Student: The target is a DUF1871 family protein from Bacteroides intestinalis: MNDVKKTFDTINKIVADWDPLGVGETIAEDEYAGYIPEIIQVMKNDQSLFEYLSQILANELGSGFDSTDMKHVEGLKSICDKIIRAYMEI

The starting binder is an antibody Fv: VH: QVQLQQSGAELVKPGASVKLSCKASGYIFLNYAMNWVRQRPEQGLEWIGWILPVNGRTQYNEKFKGKATLTTDTSSSTAYMQLSRLTSEDSAVYFCAREQGKRYLNYWGQGTLVTVSA VL: DIVMTQSPATLSVTPGDRVSLSCRASQSIKHYVHWYQQKSHESPRLLIKYASQLISGIPSRFSGSGSGSDFTLSINSVEPEDVGVYYCQNSETLTTTFGAGTKLELK

The two are predicted to dock like this:
């Protein structure tokens, strides 16, 4: 099923709930919307979502993500798994 | 190839309203917020607001609340901005610009000149 | 709202000069600043995102630096085609603001 709106909303919900910048529920709904199209494209192209989000966290969001910290890495892997599973079920 | 084609110049009288359009092509229109920016003669850029077509959510610069109204027509991949109760201070070029990431504006329309003259 | 202050307002240069354009935010915006070039009678063009990330297709003579509240756009050897106005943009919040711009002109 190729529902553009359903796909966007599903993935944006996961990213907003994750809220890596800690901006709060009301703001988070809009905060990460600009990243959703590329997240979708990465998955469509069978590219590494983990690598993409690692770069975003480190270079664009300024979240304090440290790729040498195993807690950060495991947390990001968990989010990636949620996003991938939700995308596959659409 | 991403393109944003804006409607033509407008010459209007004070007190009138005008509706400007920005037709998008070359990408999935629903997925990217469209921003609007004003540039008055010999002046800098002023952000007006954005609209996200997939859900209709908006944010406005407080200065433009009540002046500008942002809408979209998803079937024609077109963003609109209505400007109401125009005065000479509203005479400007108005740009649409597509947002990505944390709100950088990577594609811009050519601008629409609005002239408000008695 | 976060105020973005650009200086100088106008910078007169000779081709080959190295120049730096300043952008200061009224509070920390981390690295959420983007830079645009607007040539006469044209739309703005994105040059740099997130303070220092050069956009694909932009000449390598352009670079950006800074974080927090002080940001710099540098052109290491100005070319005649670089004439125009340069704007910085804050995107740290859901709203955005632009600086007033720096006009780059030839002597």
């Amino acid at each position: 099923m190729n529902d553009v709106k359903k796909t966007f909303d599903t993935i944006n919900k996961i990213v907003a709930d994750w809220d890596p910048l800690g901006v709060g529920e009301t703001i988070a709904e809009d905060e990460y919307a600009g990243y959703i199209p590329e997240i979708i494209q990465v998955m469509k192209n069978d590219q590494s979502l983990f690598e993409y989000l690692s770069q975003i966290l480190a270079n664009e969001l300024g979240s304090g993500f440290d790729s040498t910290d195993m807690k950060h890495v495991e947390g990001l892997k968990s989010i990636c798994d949620k996003i991938i599973r939700a995308y596959m079920e659409i | 190839q991403v393109q944003l084609q804006q409607s033509g110049a407008e010459l209007v009288k004070p007190g009138a309203s005008v509706k400007l359009s920005c037709k998008a092509s070359g990408y999935i229109f629903l997925n990217y917020a469209m921003n609007w920016v004003r540039q008055r003669p010999e002046q800098g850029l002023e952000w007006i607001g954005w609209i996200l077509p997939v859900n209709g959510r908006t944010q406005y610069n407080e200065k433009f609340k009540g002046k500008a109204t942002l809408t979209t027509d998803t079937s024609s991949s077109t963003a609109y901005m209505q400007l109401s109760r125009l005065t000479s201070e509203d005479s400007a070029v108005y740009f649409c610009a597509r947002e990505q990431g944390k709100r950088y504006l990577n594609y811009w329309g050519q601008g629409t000149l609005v002239t408000v003259s008695a | 709202d976060i105020v973005m202050t650009q200086s100088p307002a106008t910078l007169s240069v000779t081709p080959g000069d190295r120049v730096s354009l300043s952008c200061r935010a009224s509070q920390s915006i981390k690295h959420y600043v983007h830079w645009y070039q607007q040539k006469s009678h044209e739309s703005p063009r994105l040059l740099i995102k997130y303070a220092s990330q050069l956009i694909s297709g932009i000449p390598s003579r352009f670079s950006g630096s800074g974080s927090g509240s002080d940001f710099t756009l540098s052109i290491n050897s100005v070319e005649p085609e670089d004439v125009g106005v340069y704007y910085c943009q804050n995107s740290e919040t859901l709203t955005t603001t632009f600086g007033a711009g720096t006009k780059l002109e030839l002597k």

Where do they meet?

Tutor: On a mostly helical surface. Target residues Val4, Phe8 and Pro37 form a hydrophobic patch, and Glu29, Asp30 and Glu31 an acidic stretch. The heavy chain faces both, while the light chain reaches Asn59 through Leu61. Binder residues carry H: or L:, target residues have no prefix, and numbering is sequential along each chain. All structures here are models, and all outcomes are predictions rather than measurements.

Student: What does H:W50D do?

Tutor: Predicted affinity decreases sharply. H:Trp50 in CDR-H2 rests against Asp30, and with aspartate there the complex cannot be placed confidently. Repulsion between the two carboxylates is a likely cause.

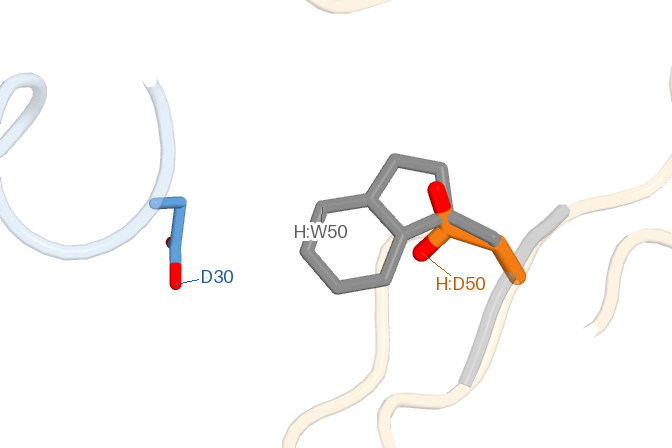
H:W50D beside Asp30, overlaid on the earlier pose, with the old side chain gray, the new one orange and the target blue. These views use one predicted model apiece and draw its polar contacts as dashes; the text follows the consensus of the predictions, so the two can differ.

Student: And H:Y32L?

Tutor: It ranks far worse. H:Tyr32 in CDR-H1 lies against Pro37, and the variant has no reliable pose. A flat aromatic ring probably fits proline better than a branched side chain does.

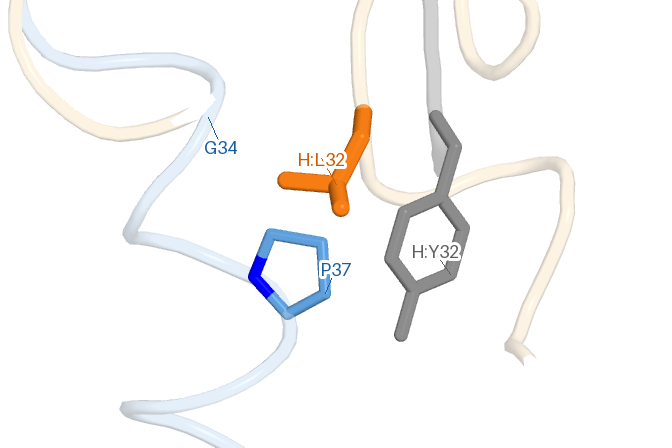
H:Y32L with Gly34 and Pro37.

Student: What about L:Y32K?

Tutor: That is predicted to be severely damaging. L:Tyr32 in CDR-L1 touches Leu61 and hydrogen-bonds to its backbone, whereas lysine leaves the docking uncertain. A charge beside that hydrophobic residue may be costly.

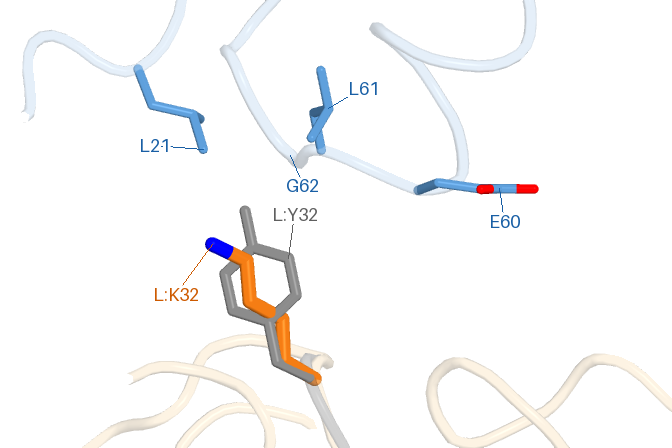
L:Y32K near Leu21, Glu60 and Leu61, overlaid on the earlier pose.

Student: How does H:N31W fare?

Tutor: Predicted affinity increases, making this the incumbent, the design that subsequent mutations build on. H:Asn31 in CDR-H1 touches Phe8 and Pro37. Tryptophan keeps both, reaches Val4 and Ile40, and hydrogen-bonds to the Val4 backbone. Its large ring and NH donor seem well matched to this patch.

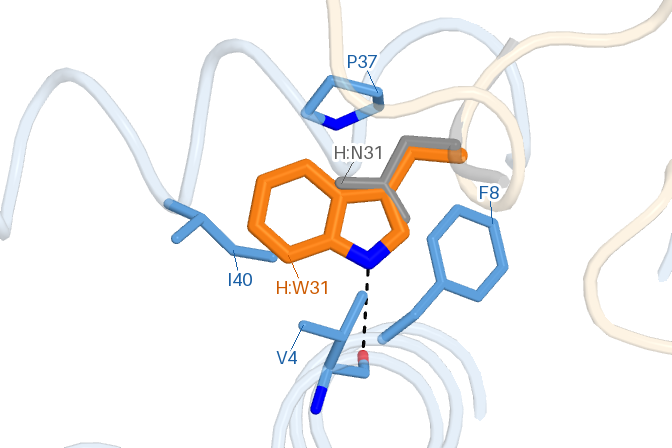
H:N31W among Val4, Phe8, Pro37 and Ile40.

Student: And H:Y32V + H:V54M?

Tutor: The pair ranks far worse than the incumbent. H:Tyr32 meets Pro37, while H:Val54 in CDR-H2 sits against Lys5 and Phe8, its backbone hydrogen-bonding to Lys5. The variant gives no trustworthy pose, and the two effects cannot be separated.

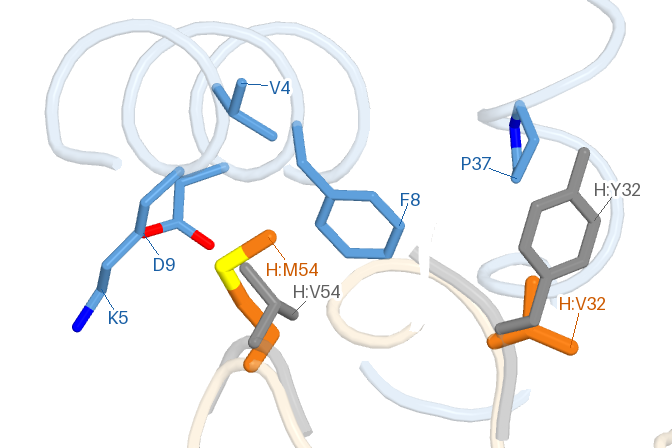
H:Y32V + H:V54M with Lys5, Phe8 and Pro37.

Student: What happens with H:W50K?

Tutor: It is predicted to be tolerated, but the incumbent stays. Lysine makes no lasting contact, and Asp30 loses its packing with both H:Trp50 and H:Arg57. The ring thus seems dispensable, which points to charge as aspartate's problem.

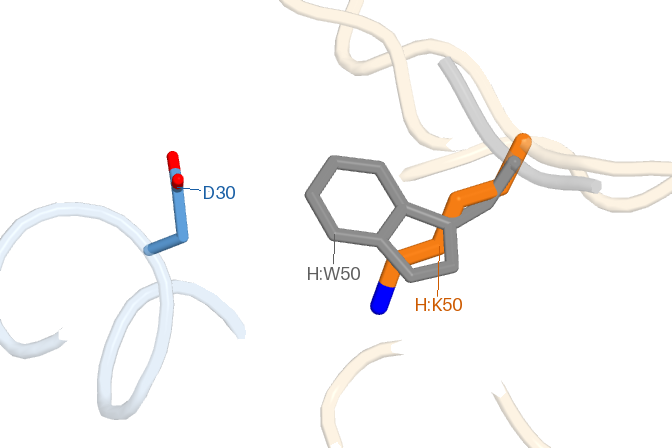
H:W50K beside Asp30.

Student: What about H:R57H + L:H31L?

Tutor: This ranks better, and both mutations carry forward. In CDR-H2, H:His57 still lies against Glu29 and Asp30, trading arginine's salt bridges for a hydrogen bond to Asp30. In CDR-L1, L:Leu31 only grazes Asn59, giving up histidine's packing on Glu60 and its bonds to the Asn59 and Glu60 backbones. H:Arg103 also loses its salt bridge to Glu31. These contacts do not explain the gain, and neither mutation can take sole credit.

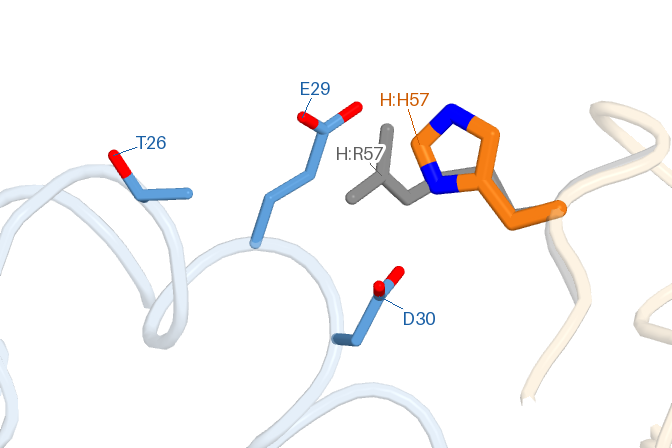
H:R57H with Glu29 and Asp30.

Student: And H:V54L?

Tutor: Predicted affinity decreases steeply. Leucine still touches Lys5 and Phe8, but the backbone hydrogen bond to Lys5 disappears, and H:Leu30 comes off Val4. The longer side chain may displace the loop.

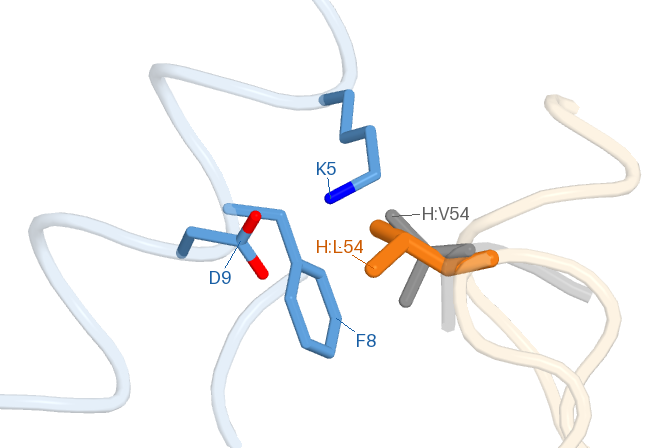
H:V54L with Lys5, Phe8 and Asp9.

Student: How does H:G101F + L:E92I do?

Tutor: It ranks far worse. H:Gly101 in CDR-H3 forms a backbone-to-backbone hydrogen bond with Gly34, which phenylalanine merely brushes. L:Ile92 in CDR-L3 skims Glu31, as the glutamate does, and L:Tyr32 gains contacts with Glu60. Losing the Gly34 bond is a plausible cause, though neither mutation is isolated.

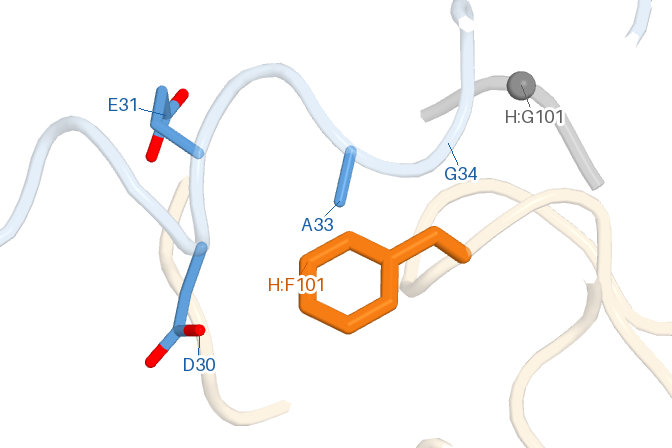
H:G101F near Glu31, Ala33 and Gly34, with the old binder overlaid on the new pose.

Student: What does L:L31K do?

Tutor: Predicted affinity is about unchanged, so leucine stays. Its faint touch on Asn59 goes, and lysine finds no steady partner, despite the acidic Glu60 nearby.

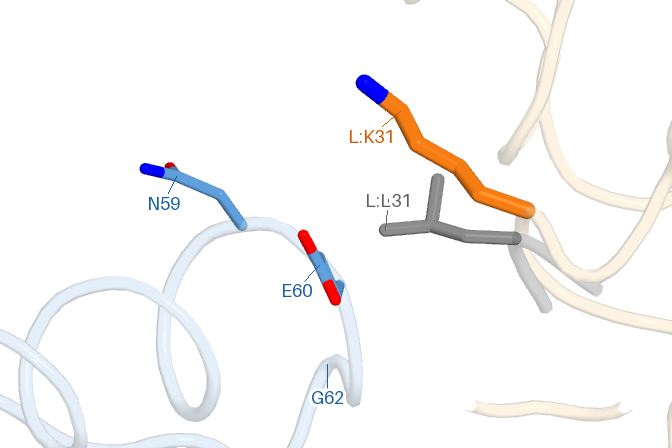
L:L31K with Asn59, Glu60 and Gly62.

Student: And L:K30N?

Tutor: It ranks level with the incumbent and is not kept. L:Lys30 in CDR-L1 has no stable contact, and asparagine only just reaches Leu61 and Gly62, suggesting a peripheral position.

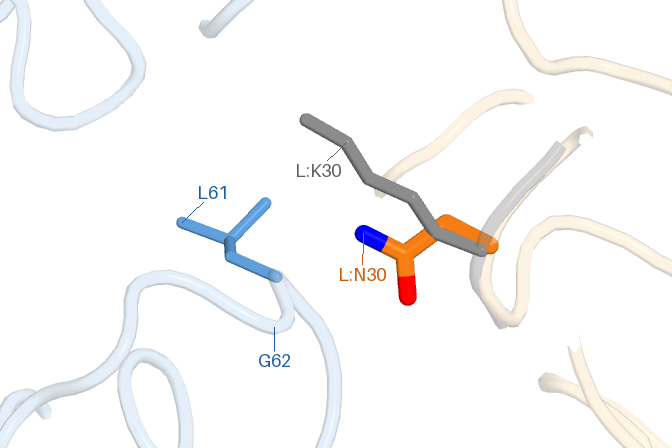
L:K30N beside Leu61 and Gly62.

Student: What about H:G101A?

Tutor: It is predicted to be tolerated, though glycine stays. Alanine preserves the backbone bond with Gly34 and adds contact with Tyr35. There appears to be room for a methyl group, but little reward.

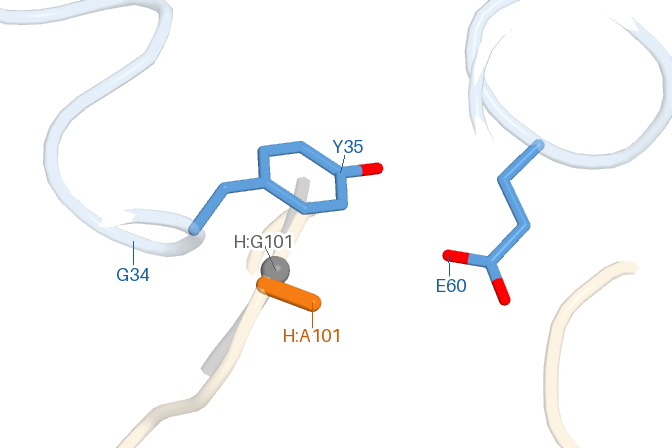
H:G101A with Gly34 and Tyr35.

Student: And H:L30V?

Tutor: The ranking hardly moves, and the incumbent stands. The shorter CDR-H1 side chain nearly loses Val4, while H:Arg103 trades a bond to the Asp30 backbone for a salt bridge with Glu31. Close packing by H:Leu30 seems optional.

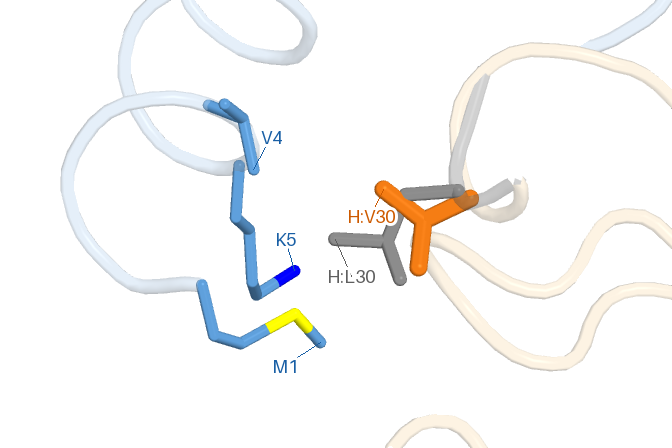
H:L30V near Met1, Val4 and Lys5.

Student: How does H:V54W fare?

Tutor: It is predicted to be highly damaging. Tryptophan keeps Phe8 and reaches Asp9, Asn12 and Glu29, and H:Asn55 gains a bond to Asp30. However, the Lys5 contacts vanish, H:Leu52 leaves Phe8, and H:His57 leaves Glu29. As with leucine, extra bulk seems to unseat CDR-H2.

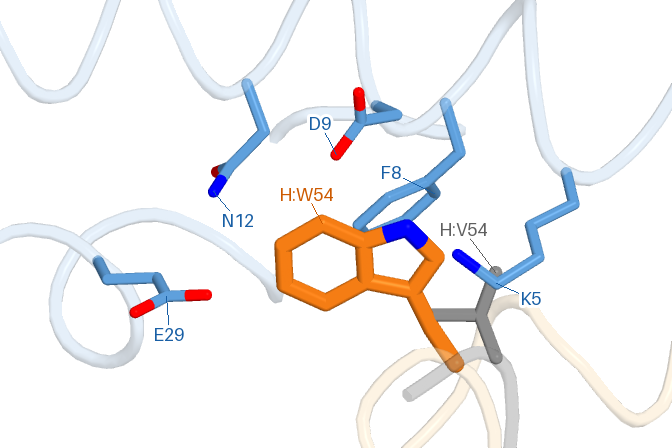
H:V54W with Lys5, Phe8, Asp9, Asn12 and Glu29.

Student: What about H:G101Y + L:Y50A?

Tutor: Predicted affinity decreases. H:Tyr101 lies against Gly34 and Tyr35 but lacks the backbone bond. In CDR-L2, alanine removes L:Tyr50's hydrogen bonds to Tyr35 and Glu60, along with its packing. H:Lys102 gains contact with Glu60 and loses its Glu31 salt bridge. Either mutation could be responsible.

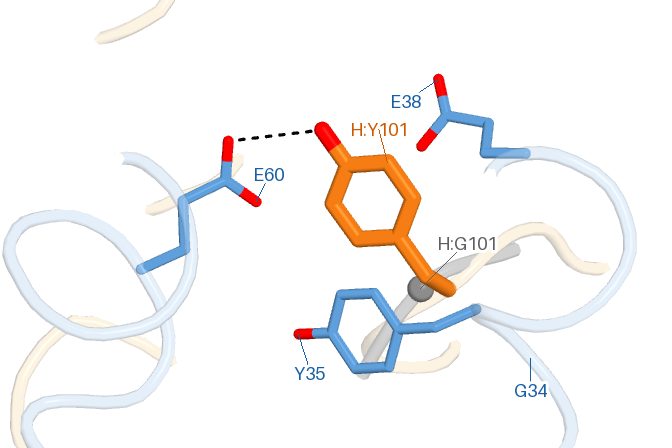
H:G101Y with Gly34, Tyr35 and Glu60.

Student: And L:Y32S?

Tutor: It is predicted to be advantageous and becomes the incumbent. Serine gives up tyrosine's hold on Leu61 and makes no steady contact itself. Meanwhile, L:Leu31 settles against Asn59, and H:Arg103 moves from the Asp30 backbone to Glu31, forming a salt bridge and bonding to its backbone. A small neutral residue may let other side chains seat better, without the charge that lysine brings.

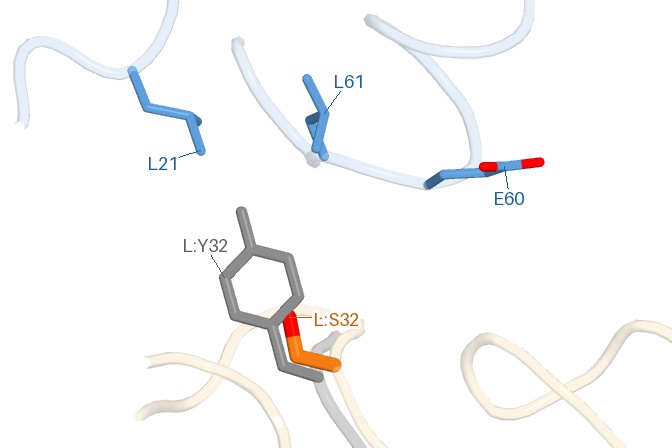
L:Y32S near Leu21, Glu60 and Leu61.

Student: What does H:K102F do?

Tutor: It ranks far worse. H:Lys102 in CDR-H3 pairs with Glu31 and rests on Tyr35, whereas phenylalanine lies against Ala33 and Gly34. H:Arg103 and L:Gln53 lose their bonds to the target backbone, and L:Leu94 exchanges Ile27 for Glu31. This acidic region probably favors a positive charge.

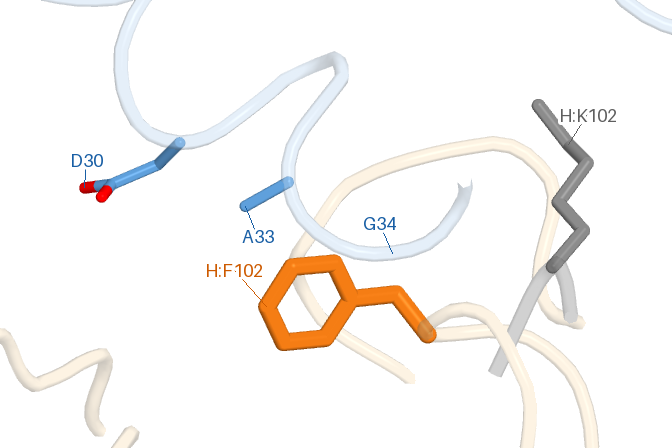
H:K102F near Asp30, Ala33 and Gly34, with the old binder overlaid on the new pose.

Student: And H:L52F + L:L31P?

Tutor: Predicted affinity stays about the same, and neither is kept. H:Phe52 in CDR-H2 retains Phe8 and adds Ala33, while L:Pro31 loosens the Asn59 contact and skims Glu60 and Gly62. CDR-H1 picks up Lys5 and Thr7, but H:Arg103 returns from Glu31 to Asp30, and L:Gln53 loses its bond to Asn59. Gains and losses may cancel.

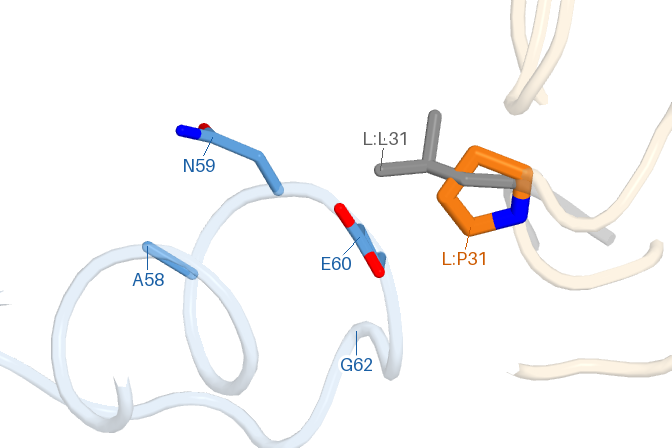
L:L31P with Asn59, Glu60 and Gly62.

Student: Which design is best overall?

Tutor: The one carrying H:N31W + H:R57H + L:H31L + L:Y32S, which ranks far better than the start and has a confidently modeled interface. Its sequence is: VH: QVQLQQSGAELVKPGASVKLSCKASGYIFLWYAMNWVRQRPEQGLEWIGWILPVNGHTQYNEKFKGKATLTTDTSSSTAYMQLSRLTSEDSAVYFCAREQGKRYLNYWGQGTLVTVSA VL: DIVMTQSPATLSVTPGDRVSLSCRASQSIKLSVHWYQQKSHESPRLLIKYASQLISGIPSRFSGSGSGSDFTLSINSVEPEDVGVYYCQNSETLTTTFGAGTKLELK

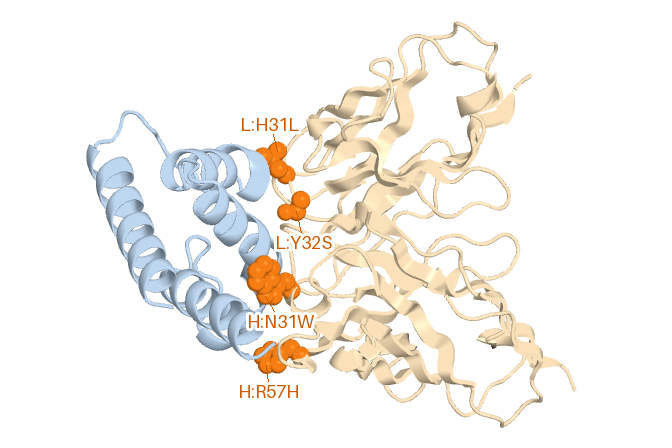
The final complex, with the target pale blue, the binder pale orange and the mutated side chains as orange spheres.

Student: So what does this target want from a binder?

Tutor: On the hydrophobic patch, the predictions favor a large aromatic at H:31, tyrosine at H:32 against Pro37, and a compact valine at H:54 that preserves the backbone bond to Lys5. In CDR-H3, they favor glycine or alanine at H:101 for the Gly34 bond, and lysine at H:102, which joins H:Arg103 at Glu31. Small, neutral serine suits L:32, and H:His57 and L:Leu31 are favored as a pair.

They argue against an acid at H:50, extra bulk at H:54, an aliphatic residue at H:32, phenylalanine at H:102 and lysine at L:32. Aromatics at H:101 and removal of L:Tyr50 also look risky, though that evidence comes only from paired mutations.